Scientist: The target is a DUF6457 domain-containing protein, possibly just one domain of it: MAVDDEMQVLSEWCEQLAKALQIPDLDVDQELLLDVARKAADQVIHAAAPVTAYMVGYVAGHKAGGGNAEGSREATARAADIAFRLCEDRANSKDGGGAGHTGVM

The starting design is a 65-residue minibinder: MSLIEIVIKSGEEMAEAARKGDPKKFLKVLRDLEDELSKHGINSPPVFYYLAYLASYKVALRENS

Co-folded model of the target and the binder:
Amino acid sequence: MAVDDEMQVLSEWCEQLAKALQIPDLDVDQELLLDVARKAADQVIHAAAPVTAYMVGYVAGHKAGGGNAEGSREATARAADIAFRLCEDRANSKDGGGAGHTGVM
Amino acid sequence: MSLIEIVIKSGEEMAEAARKGDPKKFLKVLRDLEDELSKHGINSPPVFYYLAYLASYKVALRENS
């Protein structure tokens, strides 16, 4: 299955699921979510990807439920940015500042 | 139990495990969900990440509403 077809199937499924969960107006930045999840898997361990995605969604939902005027998209982006920075900090400690080779001290 | 009901229940269990500080329970619930979704043909890692996001969002929204 081509990548474009997979993203279309994912988008359609997510829309159906959001309707079933009674949050049909939720605007999800799918690319951002996938990027932060993959970054966590690469920089921490594979299991960190779904855990990170869950934590981002929990924070976003909590802010939305608290009567906060902040939209779910912005709450998601802010939580994802925190996760990205933690992954970057781990990557920098591991790589010594950005060569991308594990052999670099 | 329908697929959607399974996802919602799993999200609630994951939220409870997170609240209690029980990472083993959290990961077990997630793995069980992945296995269940596989039975329905949902095997793509991006699908699992999105489902985890939506389930947690819904649980947190309900708790704080």

How does it sit?

Colleague: Mainly on its third helix. Binder Tyr53 and Tyr57 lie against the target helix carrying Gly57 and Gly61, while binder Pro46, Tyr49 and Tyr50 cover a hydrophobic patch around target Leu10 and Leu34. These structures and all the binding effects, however plausible, are computed, not measured.

Scientist: Does the binder edit Val47Leu do anything to binding at all?

Colleague: Not really, it's predicted to be neutral. This third-helix side chain trades target Leu10 for Trp13, while binder Leu51 loses Trp13, so packing seems merely redistributed. Valine stays.

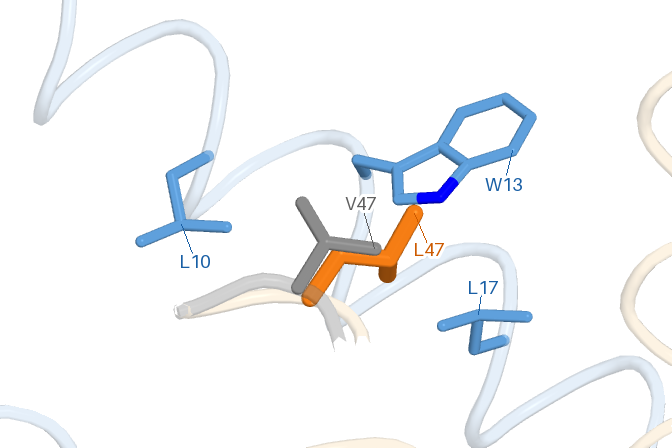
Val47Leu by target Leu10, Trp13 and Leu17, with the old side chain gray, the new one orange and target residues blue. These views use one predicted model apiece and draw its polar contacts as dashes; the text follows the consensus of the predictions, so the two can differ.

Scientist: Does Tyr57Lys give better affinity than the starting design has?

Colleague: No, poorer predicted affinity. The tyrosine lies over target Gly57, Ala60 and Gly61 and reaches Ile23 and Leu26. The lysine variant can't be placed reliably, but a flexible, charged chain probably covers that nonpolar surface badly.

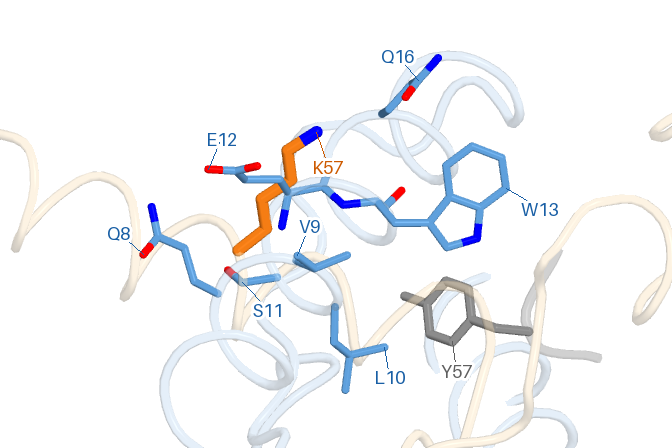
Tyr57Lys, overlaid on the earlier design's pose, with target Leu10, Glu12 and Trp13.

Scientist: Does Leu30Val, in the second helix, favor or disfavor binding?

Colleague: It does neither, as modelled. Both side chains touch target Pro50, so the shorter one apparently suffices without adding anything. Leucine stays.

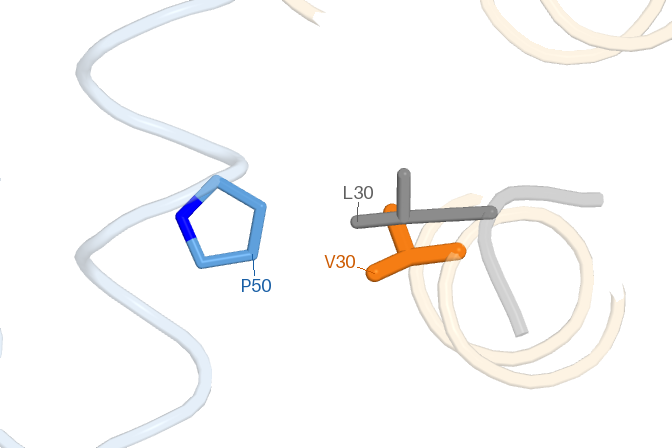
Leu30Val beside target Pro50.

Scientist: Do Leu27Gln and Ile42Leu together have any effect?

Colleague: Little is predicted, so neither is kept. Binder Leu27, in the second helix, grazes target Ala47, and binder Ile42, in a loop, rests on target Trp13. How this variant sits is uncertain, so its contacts can't explain the result.

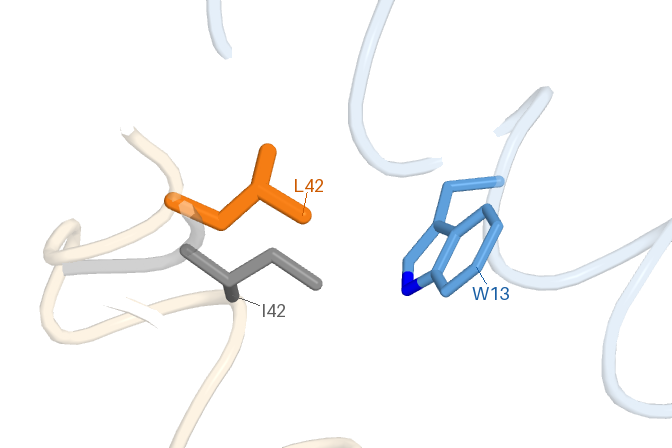
Ile42Leu beside target Trp13.

Scientist: Does Ala60His improve affinity?

Colleague: No, affinity is expected to fall. This alanine, late in the third helix, fits against target Tyr58, Gly61 and His62. Histidine may be too bulky there, though the variant has no dependable placement.

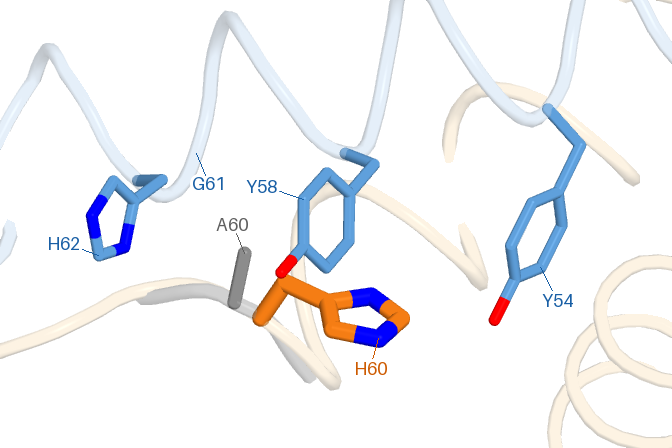
Ala60His among target Tyr58, Gly61 and His62.

Scientist: Comment on whether Tyr53Gly favors binding.

Colleague: It disfavors binding in the prediction. From the middle of the third helix, the tyrosine contacts target Val28, Leu33, Val56 and Gly57 and hydrogen-bonds to Thr76. The new arrangement is unclear, but glycine has no side chain to replace any of that.

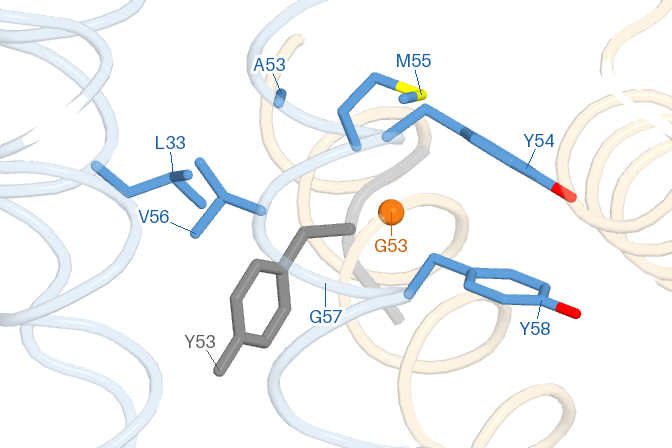
Tyr53Gly, overlaid on the earlier design's pose, with target Leu33, Val56 and Gly57.

Scientist: Does Tyr53Thr change binding?

Colleague: Yes, it weakens predicted binding, again with no trustworthy pose. Threonine has a hydroxyl but is probably too short to fill the ring's space or reach target Thr76.

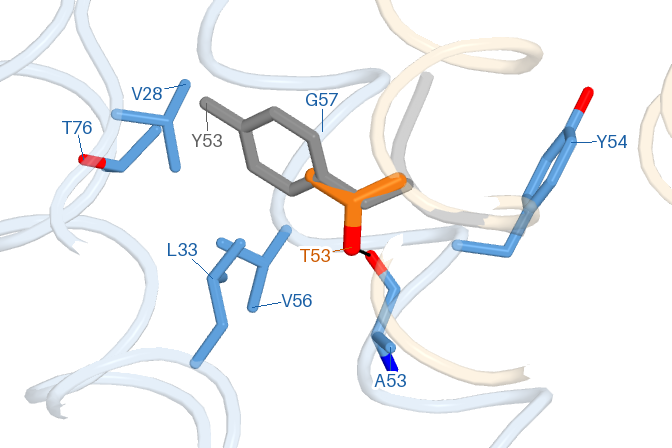
Tyr53Thr with target Val28, Leu33, Val56 and Thr76.

Scientist: Does Tyr57Ser give better affinity?

Colleague: No, poorer computed affinity, and an uncertain pose. Serine and lysine both lose here, which suggests that the surface around target Gly57 and Gly61 needs a broad ring over it.

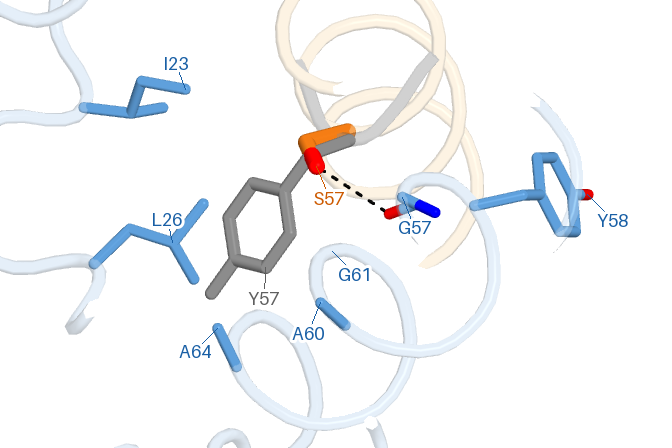
Tyr57Ser with target Ile23, Leu26, Gly57 and Gly61.

Scientist: Does Phe26Val with Ala52Phe favor or disfavor binding?

Colleague: Neither, by prediction. In the second helix, valine gives up target Tyr54 and only brushes Val51, while the new third-helix ring meets target Pro50 and Tyr54. Loss and gain may cancel. The starting design remains the best design so far.

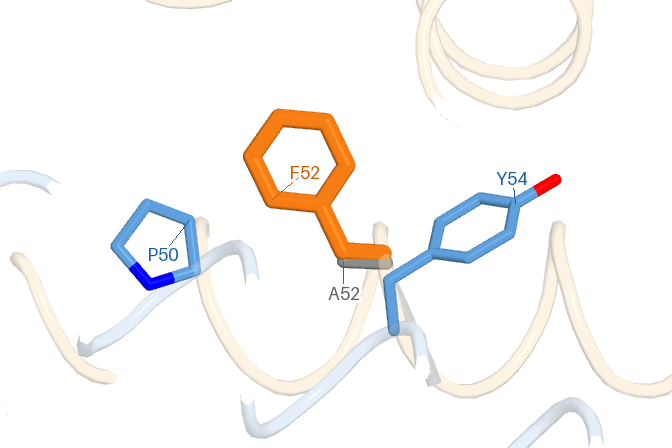
Ala52Phe beside target Pro50 and Tyr54.

Scientist: Do Pro46Glu and Tyr49Ile do anything to binding?

Colleague: Yes, they strengthen predicted binding greatly, and both carry forward. Early in the third helix, glutamate keeps proline's contact with target Leu34 and adds a salt bridge to target Arg38. Isoleucine retains target Leu34, Ala37 and Ala49 but releases Pro50. Pairing charges beside a hydrophobic patch is a plausible reason, although this step can't separate the two edits.

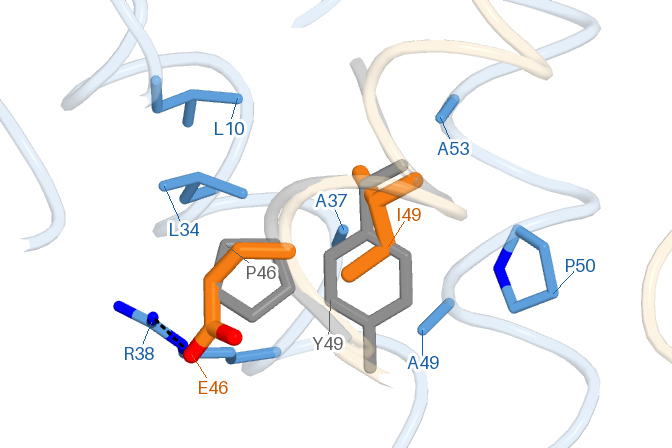
Pro46Glu and Tyr49Ile with target Leu34, Ala37, Arg38 and Ala49.

Scientist: Does Leu51Thr give better affinity than the best design so far?

Colleague: Yes, better predicted affinity, so it's kept. This third-helix leucine leans on target Trp13 and Leu17, whereas threonine only skims Leu17. Binder Tyr50 picks up target Leu33, so the helix may settle differently, but the contacts don't clearly explain the gain.

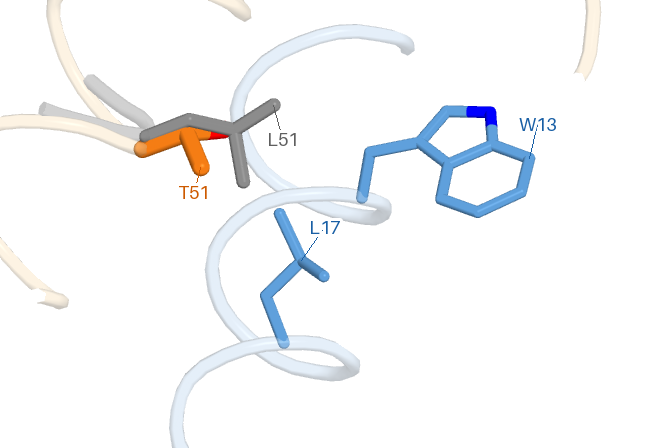
Leu51Thr beside target Trp13 and Leu17.

Scientist: Comment on Phe26Trp with Leu27Met: favorable or not?

Colleague: They disfavor modelled binding and are dropped. Binder Phe26 touches target Val51, Tyr54 and Met55, but tryptophan keeps only Val51, which methionine also meets. Binder Glu46 also comes near the like-charged target Glu6. The larger ring may fit poorly, though either edit could be responsible.

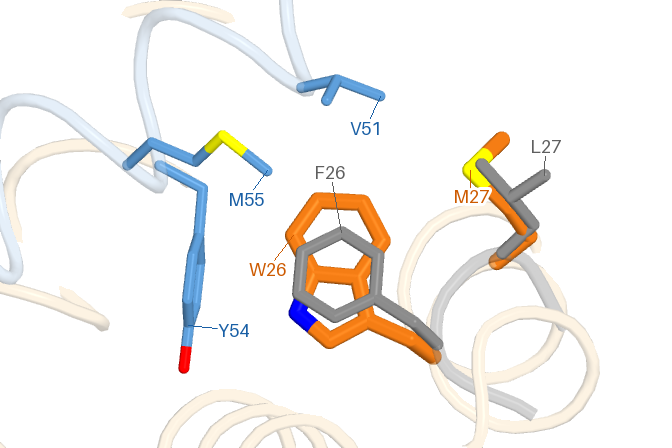
Phe26Trp and Leu27Met with target Val51, Tyr54 and Met55.

Scientist: Does Ala52Ser affect binding at all?

Colleague: Not really, it's computed to be neutral on this design, so alanine stays. Alanine now just brushes target Pro50 and Tyr54. Serine sits more firmly on Pro50, with mixed gains and losses elsewhere.

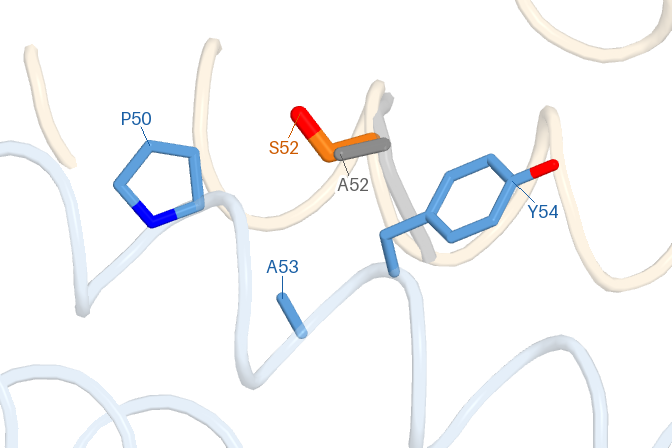
Ala52Ser near target Pro50, Ala53 and Tyr54.

Scientist: Does Glu34Arg raise affinity?

Colleague: No, predicted affinity is about equal, and it isn't kept. Neither side chain at this second-helix position touches the target consistently, which is probably why reversing the charge matters little.

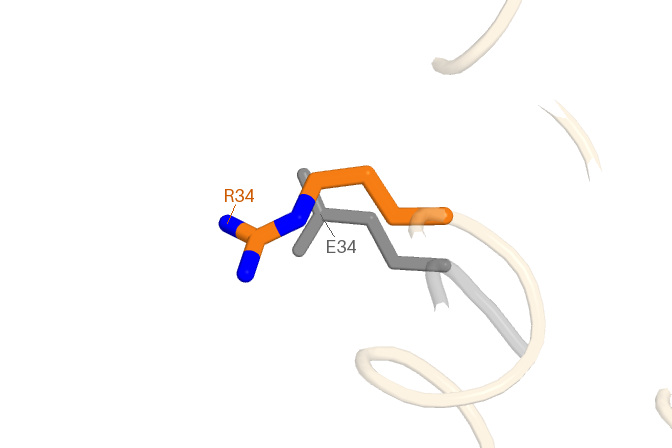
Glu34Arg, with no target residue near enough to draw.

Scientist: Do Met14Leu and Tyr50Leu favor or disfavor binding?

Colleague: They favor it in the prediction, and both carry forward. In the first helix, leucine touches target Tyr54 as methionine does. Binder Leu50 keeps target Cys14 and Leu33, drops Val28, and adds Leu10, Gln30 and Leu34. A branched side chain may nest between those target helices better than a flat ring, but neither edit is tested alone.

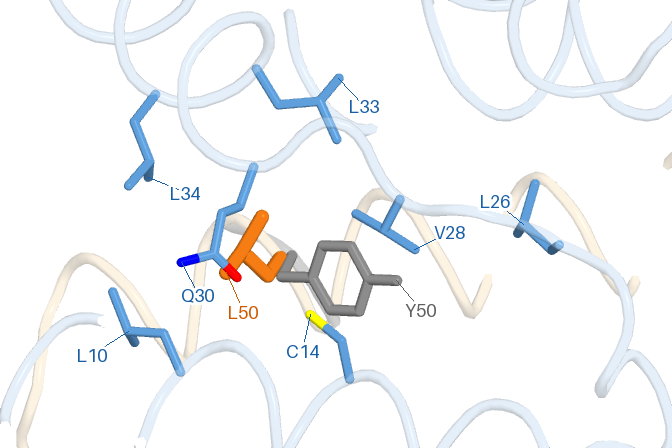
Tyr50Leu among target Leu10, Cys14, Gln30, Leu33 and Leu34.

Scientist: Do Leu37Ala and Ser56Gln make any difference?

Colleague: Yes, they weaken predicted binding sharply and are discarded. Binder Ser56, in the third helix, hydrogen-bonds to the backbone of target Tyr54 and Tyr58. Glutamine lies there without those bonds and may crowd the closely apposed helices. The second-helix alanine loses a faint touch on target Trp13 and could share the blame.

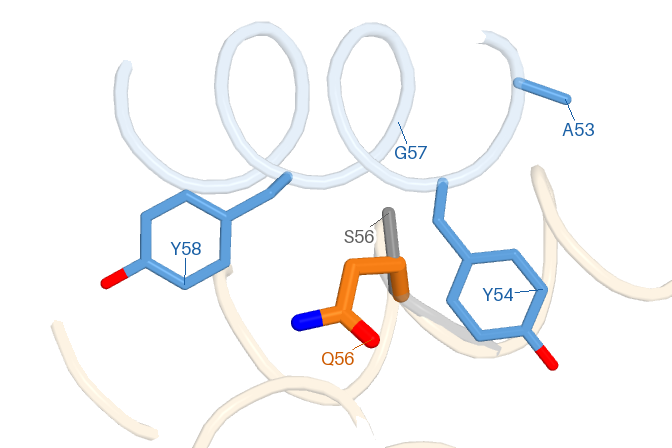
Ser56Gln against target Tyr54, Gly57 and Tyr58.

Scientist: Does Ala52Ser, made now on the best design so far, give better affinity?

Colleague: Yes, better computed affinity, and it's kept. Alanine and serine both only graze target Pro50 and Tyr54, so the contacts offer no explanation. The same edit is neutral without Met14Leu and Tyr50Leu, so its effect may depend on its surroundings.

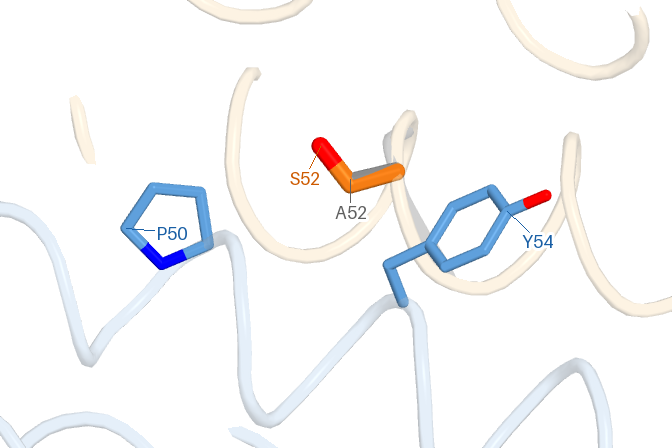
Ala52Ser near target Pro50 and Tyr54.

Scientist: Comment on whether Val47Ala favors or disfavors binding.

Colleague: It's expected to do neither, so valine stays. Valine rests on target Trp13, while alanine scarcely reaches it or Leu10. Binder Leu3 gains contact with that tryptophan, perhaps compensating.

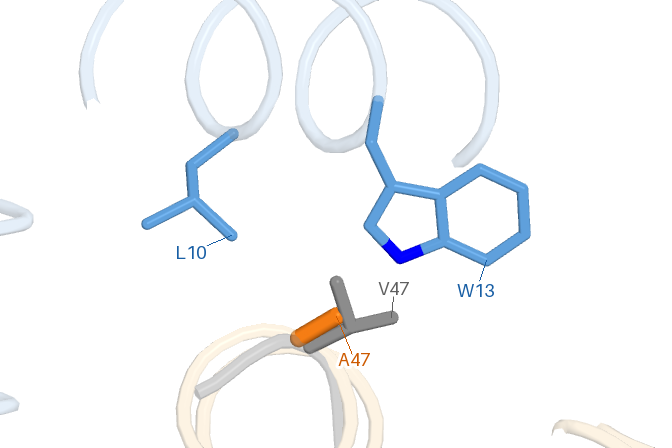
Val47Ala near target Leu10 and Trp13.

Scientist: Does Ser56Gly do anything to binding?

Colleague: Yes, it strengthens predicted binding and is kept. Glycine gives up serine's hydrogen bonds and only lightly touches target Tyr54, Gly57 and Tyr58. However, binder Ser52 now settles onto target Pro50 and Tyr54, and binder Tyr57 gains a backbone-to-backbone hydrogen bond with target Gly57. Removing the side chain probably lets the helices draw closer. That also suggests that any harm from glutamine comes more from bulk than from lost bonds.

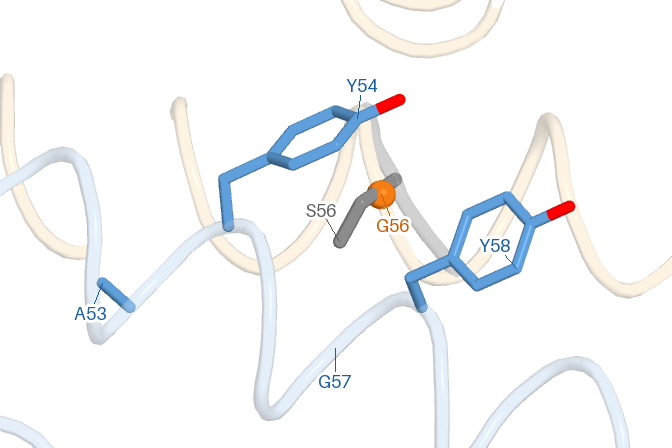
Ser56Gly against target Tyr54, Gly57 and Tyr58.

Scientist: Which design is best overall?

Colleague: The one carrying Met14Leu, Pro46Glu, Tyr49Ile, Tyr50Leu, Leu51Thr, Ala52Ser and Ser56Gly. Its interface is modelled with confidence, and it's predicted to bind far better than the start. Its sequence is: MSLIEIVIKSGEELAEAARKGDPKKFLKVLRDLEDELSKHGINSPEVFILTSYLAGYKVALRENS

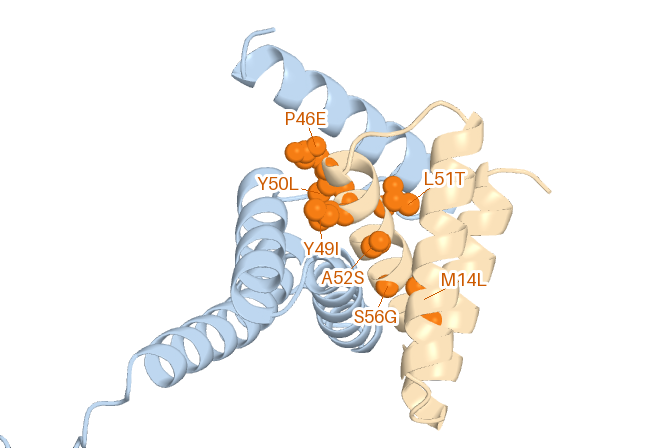
The final complex, with the target pale blue, the binder pale orange and side chains that differ from the start as orange spheres.

Scientist: So what does this target want from a binder?

Colleague: The predictions favor a closely fitting helix anchored by binder Tyr53 and Tyr57, with tiny residues at 56 and 60 where it meets the target helix. They favor glutamate at 46, facing target Arg38, and branched hydrophobic side chains at 49 and 50, though that evidence comes from paired edits. Small polar residues suit 51 and 52, and in the final design binder Thr51 hydrogen-bonds to target Trp13. Alongside, binder Phe26 covers target Val51, Tyr54 and Met55, while binder positions 30, 34 and 47 tolerate the edits tried. The predictions argue against replacing either anchoring tyrosine with a small or flexible residue, and against adding bulk at 56 or 60.